Student: A tryptophan lies toward one end of a long helical site on the target, a bAvd-like domain-containing protein from the Parcubacteria group.

The target sequence: MWHGYRNDFPKSSRYTLGDKIDSTFIHILECLFIASYQSKTEKLPMIRVAVRKTDVLKFFLRVAWELRALDNRKYALLSEKTDELGRMIGGWKKGLESKTPAR

The starting minibinder: MSEEEIKELLAKLYLVRLNMLDYLIKYMKAKEEAEDEDDEDDVSPYIEELIELAFEWYKKAMKIRKKIREAAEEEEQ

This is the structural model for those sequences.
């Protein structure tokens, strides 16, 4: 019988979910970094991707919580900060859409 | 690797991810302020530092996950 750390790491999801979370993080970082050097009309596609990736990140964090890879407190704080980031990126997106008409 | 060591790595990974988010949030606040002042075309050293710090924390997360992966591979014998 395996010890408790095996139960703390859902066996089917330990690597895949962690990889998904951190891959999503780097995609957000990439989108934001690239957008910072583009013209306003060229920023919008990257910012749209970044918004979607924050939603994907929230989804993976919830899955991790449901699989008991994150306790309630850790999930709550990570989710709150991800929501804050998503709202800020979404605000940037809306600002670009209102100031830079679609081409 | 012991169960306690794995729990410590998981706790550290959690904090690293929080720091990544904190620097990304600071980055977004700085970018929003720069856009409001119409100086968006010139990326300040401060704004670049914030995103670079987020990348440094991401690299720390990757190192921690590598250690966790190696520990799990040890169990597959």
């Amino acid at each position: 019988m395996w010890h408790g750390y095996r139960n703390d790491f859902p066996k089917s999801s330990r690597y895949t979910l962690g990889d998904k979370i951190d891959s999503t993080f780097i995609h957000i970082l990439e989108c934001l970094f690239i957008a910072s050097y583009q013209s306003k009309t060229e920023k919008l596609p990257m910012i749209r991707v970044a918004v979607r990736k924050t939603d994907v990140l929230k989804f993976f964090l919830r899955v991790a919580w449901e699989l008991r890879a994150l306790d309630n407190r850790k999930y709550a704080l990570l989710s709150e900060k991800t929501d804050e980031l998503g709202r800020m990126i979404g605000g940037w997106k809306k600002g670009l859409e209102s100031k830079t008409p679609a081409r | 690797m012991s169960e306690e060591e794995i729990k410590e790595l998981l706790a550290k990974l959690y904090l690293v991810r929080l720091n990544m988010l904190d620097y990304l949030i600071k980055y977004m606040k700085a970018k929003e302020e720069a856009e409001d002042e119409d100086d968006e075309d010139d990326v300040s050293p401060y704004i670049e530092e914030l995103i670079e710090l987020a990348f440094e924390w991401y690299k720390k997360a990757m190192k921690i996950r590598k250690k966790i992966r190696e520990a799990a591979e040890e169990e597959e014998q």

How do they meet?

Tutor: All structures and binding effects here are computed, not measured. That tryptophan, target W92, meets the binder's first helix, which also covers target F25, L78, L85 and M88. The second helix runs past target F33 and L29 to the acidic D19 and D22.

Student: What does Y27→Q + M28→V + R65→Y do in the binder?

Tutor: It is predicted to destabilize the complex greatly. Originally, binder Y27 holds target L32, M28 reaches target M88, I89 and W92, and R65 forms salt bridges with target D19 and D22. Valine is shorter and tyrosine uncharged, plausible costs, but the variant has no reliable pose to inspect.

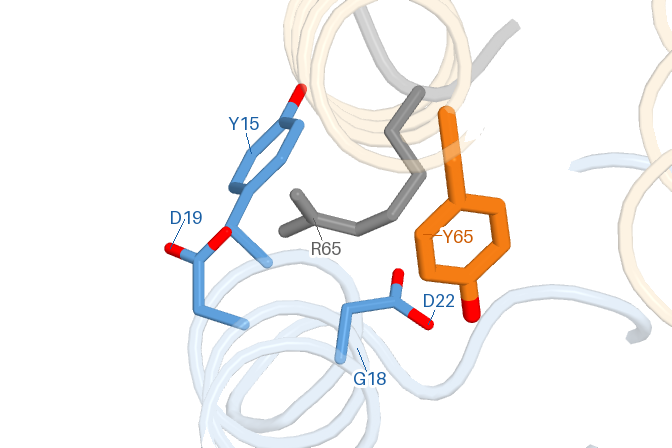
R65→Y laid onto the starting pose near target Y15, D19 and D22, with the old side chain gray, the new one orange and target residues blue. Here and below, any dashes link polar atoms that lie close in one sampled model; the text counts only contacts that most of the models share.

Student: What about K7→R + L21→W + E40→K + F55→L?

Tutor: A large predicted loss. Binder L21 sits against target F25, L78 and K81; tryptophan also reaches L57, L61 and T82, perhaps crowding the helices. The substitution at loop position 40 loses target K43, L55 only grazes target I26, and position 7 stays out of contact.

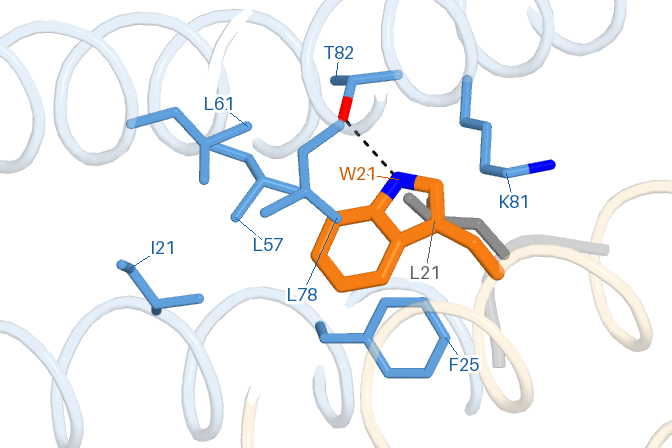
L21→W among target F25, L57, L61, L78 and K81.

Student: And Y14→R + L24→M + K31→F + A72→S?

Tutor: Predicted binding is reduced. Binder M24 adds target I28, F31 adds target S36, and S72 hydrogen-bonds to target Y15. However, R14 gives up target L78 and puts positive charge beside K74, which may repel it. Binder R65 also loses its hydrogen bond to target Y15's backbone.

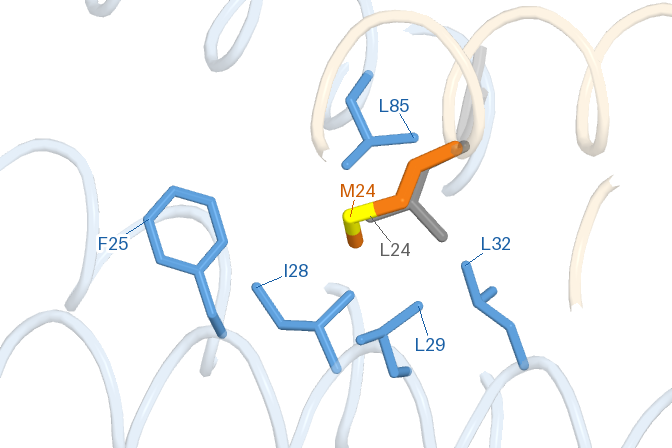
L24→M beside target I28, L29 and L85.

Student: How does L21→D + Y58→F + R69→Q fare?

Tutor: Predicted binding falls sharply, and no dependable pose emerges. Aspartate puts a charge where binder L21 meets the oily target F25 and L78, and burying charge is usually costly. Glutamine also cannot keep binder R69's salt bridge to target D19, so the blame may be shared.

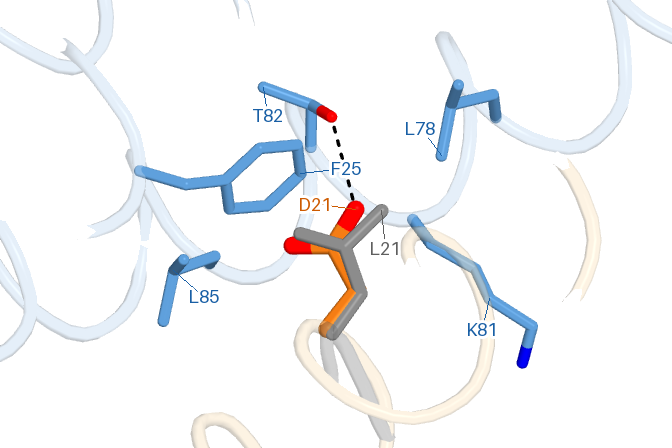
L21→D near target F25, L78 and K81.

Student: What happens with L18→F + L21→E + E48→D?

Tutor: This is predicted to destabilize the complex severely, leaving the binder's placement uncertain. Glutamate again brings charge to position 21. Phenylalanine adds bulk where binder L18 meets target L77, L78 and K81, and aspartate shortens the side chain that hydrogen-bonds to target Y37.

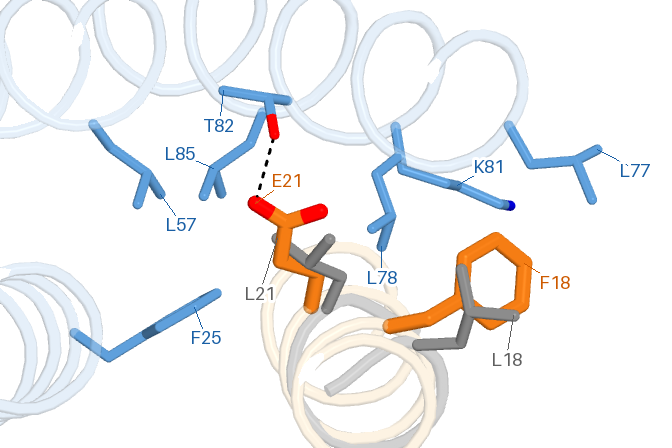
L21→E and L18→F near target F25, L77, L78 and K81.

Student: And L10→H + K31→Q + E48→R?

Tutor: Predicted binding is improved, and this becomes the running best. Binder Q31 keeps contact with target W92 while removing a positive charge near target K43, which plausibly relieves repulsion. R48 rests against target Y37 in place of the old hydrogen bond, and position 10 still makes no lasting contact. All three substitutions carry forward, their individual shares unknown.

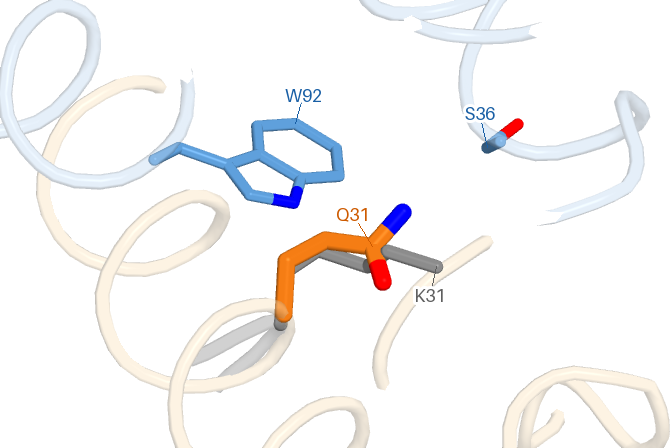
K31→Q beside target S36 and W92.

Student: On that background, what does Y14→R + M20→S + E35→D + D38→F do?

Tutor: It brings a large predicted loss. Binder R14 again lets go of target L78, and the shorter D35 only brushes target W92. S20 still touches target F25, though with less nonpolar surface than methionine offers, while F38 in the loop finds no steady partner.

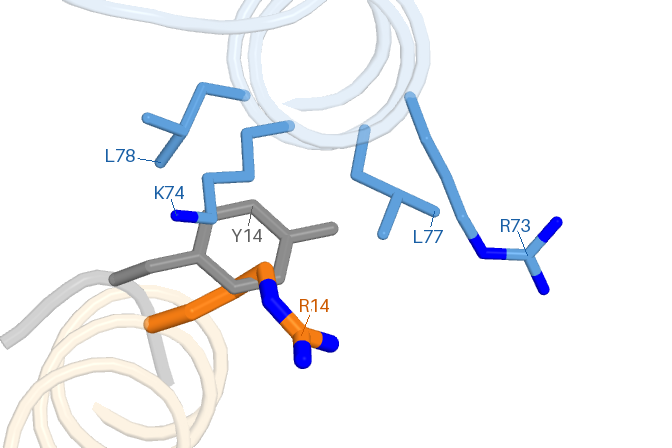
Y14→R near target K74, L77 and L78.

Student: What about Y14→F + Y27→A + Y58→T?

Tutor: Predicted binding is essentially unchanged, so the running best stays. Binder A27 loses target L32 and S36, and T58 retains only target I26. Meanwhile, F14 adds target L77, E40 forms a salt bridge with target K40, and R48 gains target F33 and S36. These additions may offset the losses.

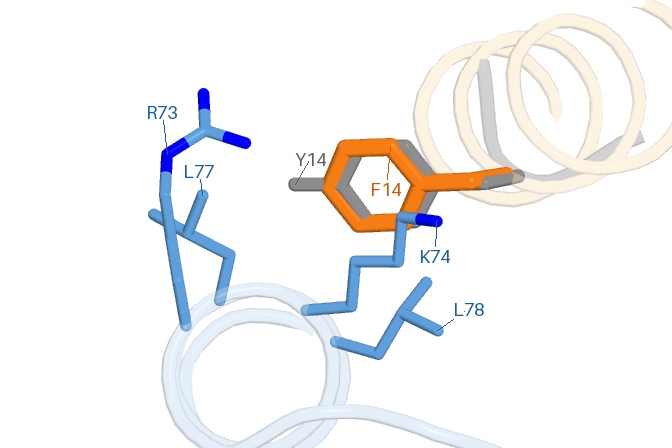
Y14→F beside target K74, L77 and L78.

Student: And M20→Y + E35→K + A54→N + E76→M?

Tutor: Predicted binding is greatly reduced. Binder Y20 adds a hydrogen bond to target F25's backbone and N54 presses on target L29, but binder Y58 loses both those residues, suggesting that its enlarged neighbours displace it. K35 only skims target W92, and M76 has no lasting contact.

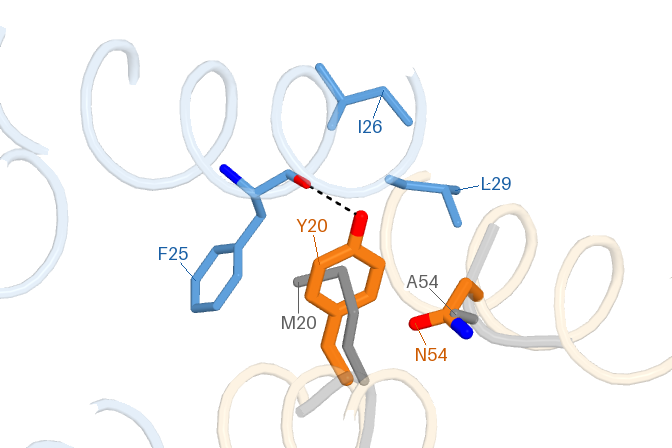
M20→Y and A54→N near target F25, I26 and L29.

Student: How does Y14→H + Y27→F + R48→K compare?

Tutor: There is no appreciable predicted change, and it is not kept. Binder H14 preserves contact with target K74 and L78, as K48 does with target Y37. F27 loses the hydrogen bond to target L32's backbone but keeps L32 and S36 and adds W92, so the hydroxyl seems dispensable here.

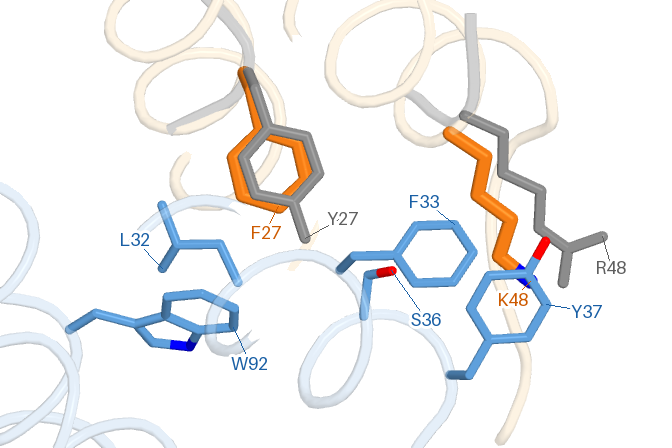
Y27→F and R48→K near target L32, S36, Y37 and W92.

Student: What about I25→Q + E35→I + Y58→N + I68→Y?

Tutor: It is predicted to destabilize the complex strongly. Binder I25 lies against target K81, E84 and L85; glutamine trades that packing for a hydrogen bond to E84 and contact with M88. N58 keeps only target I26, while positions 35 and 68 retain their partners. Since an earlier variant tolerates a small residue at 58, position 25 is the likelier problem.

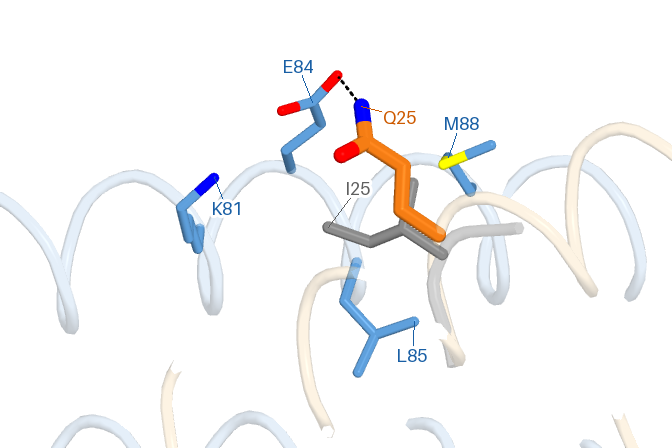
I25→Q among target K81, E84, L85 and M88.

Student: And Y58→L + R69→K + E75→M?

Tutor: Predicted binding is about the same, so the running best stands. Binder L58 keeps target I26 and L29 while losing D22 and F25, and K69 preserves the salt bridge to target D19. M75 gives up a salt bridge to target K11, apparently affordable in this combination.

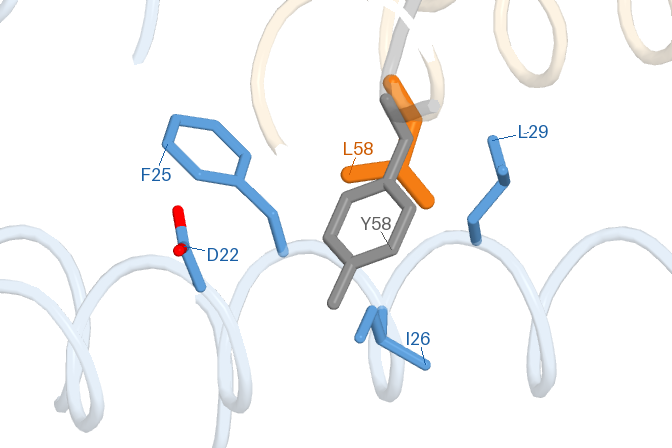
Y58→L near target D22, F25, I26 and L29.

Student: What does L18→V + M20→K + L21→V + E75→Y do?

Tutor: The predicted loss is large, with no trustworthy pose. Valines may be too short to replace the leucines against target F25, L77, L78 and K81, and they favor helices less. Lysine also introduces charge where binder M20 meets target F25, and tyrosine removes the charge paired with target K11.

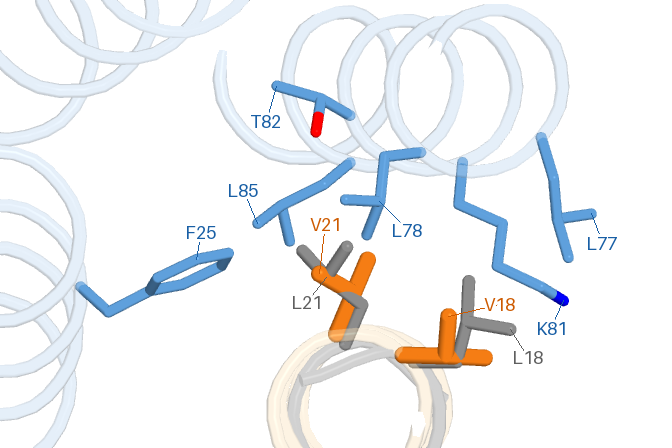
L21→V and L18→V near target F25, L77, L78 and K81.

Student: And Y27→F + M28→F + E40→D?

Tutor: Predicted binding drops steeply. Binder F28 keeps target M88, I89 and W92 but exchanges L32 for L85. F27 and D40 both lose steady contact with the target. Because F27 stays engaged in an earlier variant, a rigid ring replacing flexible methionine at 28 may be disturbing the fit.

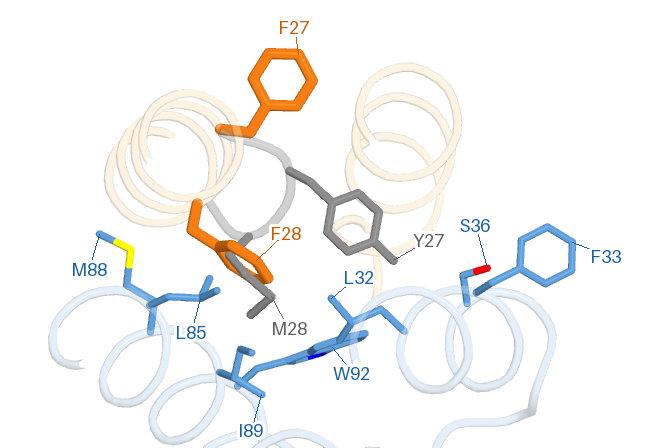
M28→F and Y27→F near target L32, L85, M88, I89 and W92.

Student: How about L21→T + Y27→K + E76→W?

Tutor: This is predicted to destabilize the complex greatly. The small, polar binder T21 keeps target K81 but loses F25. Neither K27 nor W76 finds a steady partner. Binder Q31 also leaves target W92, and Y58 leaves target F25 and L29, suggesting a shift across the interface.

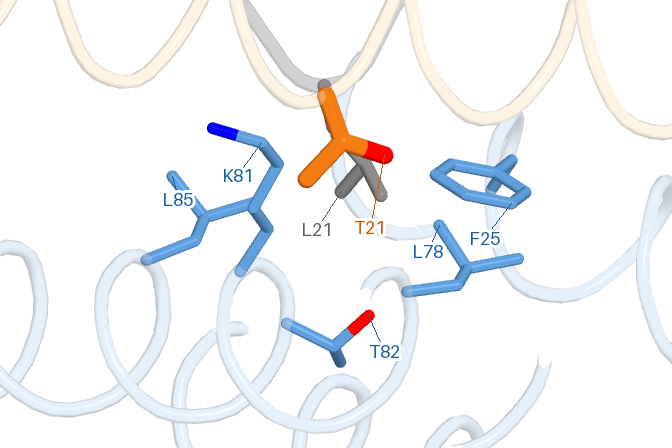
L21→T near target F25, L78 and K81.

Student: What happens with H10→Y + E40→V + A54→V?

Tutor: Predicted binding is reduced. Binder Y10 only grazes target Y15, and V40 loses target K40. V54 settles against target L29 while Y58 loses target F25 and L29. The same pattern accompanies asparagine at 54, so space there may be limited.

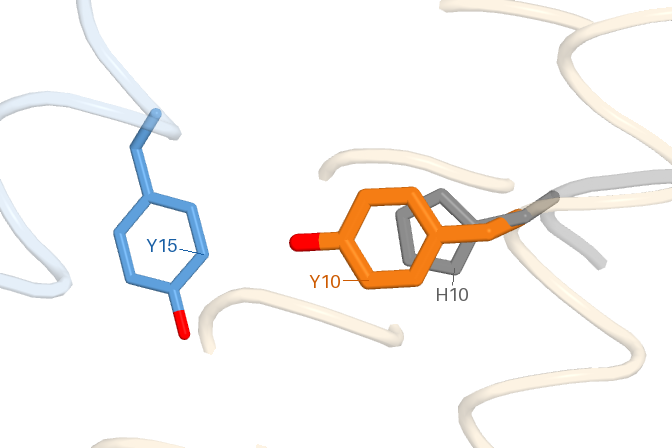
H10→Y near target Y15.

Student: And Y14→A + M20→I + I47→M + A72→D?

Tutor: A predicted gain, making this the running best. Binder A72 simply touches target Y15; aspartate adds a hydrogen bond to it and a salt bridge to target K11. I20 keeps target F25, A14 keeps target K74 but loses L78, and M47 just brushes target S36. Elsewhere, binder L21 regains target L78, while Y27 and Y58 add hydrogen bonds to target S36 and the D22 backbone, respectively. D72 is an appealing explanation, but no variant isolates it.

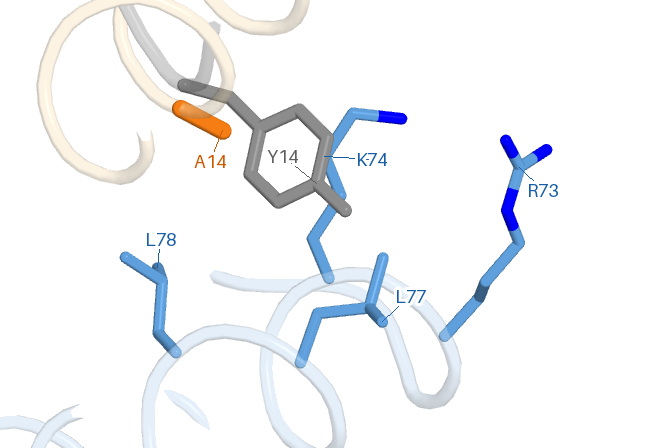
Y14→A near target K74, L77 and L78.

Student: Which design is best overall?

Tutor: That one, carrying L10→H + Y14→A + M20→I + K31→Q + I47→M + E48→R + A72→D. Its predicted binding is greatly improved over the start, and its interface is modelled with confidence.

Its sequence: MSEEEIKELHAKLALVRLNILDYLIKYMKAQEEAEDEDDEDDVSPYMRELIELAFEWYKKAMKIRKKIREADEEEEQ

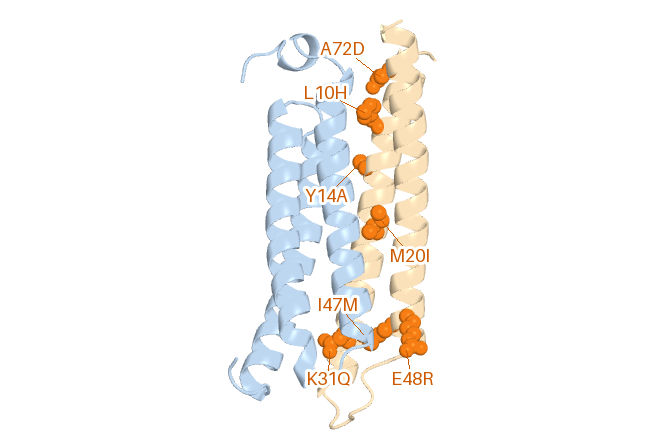
The whole final complex, with the target pale blue, the binder pale orange and side chains that differ from the start as orange spheres.

Student: So what does this target want from a binder?

Tutor: The predictions favor a closely fitted nonpolar face on the first helix: binder L18, I20, L21, L24, I25 and M28, covering the target from F25 and L78 to W92. Leucine at 21 has the most support. Every variant making it larger, smaller or charged shows a large predicted loss, though always alongside other substitutions.

On the second helix, they favor complementary charges: binder R65 and a positive residue at 69 facing the target's acidic D19 and D22 patch, and aspartate at 72 facing target K11 and Y15. Near the other end of the site, neutral glutamine at binder position 31 appears to suit target W92 and K43.

Binder positions 14, 27 and 58 accept several side chains in some combinations. The predictions lean against arginine at 14, polar replacements at 20 or 25, valine or a ring at 28, and enlarging alanine at 54.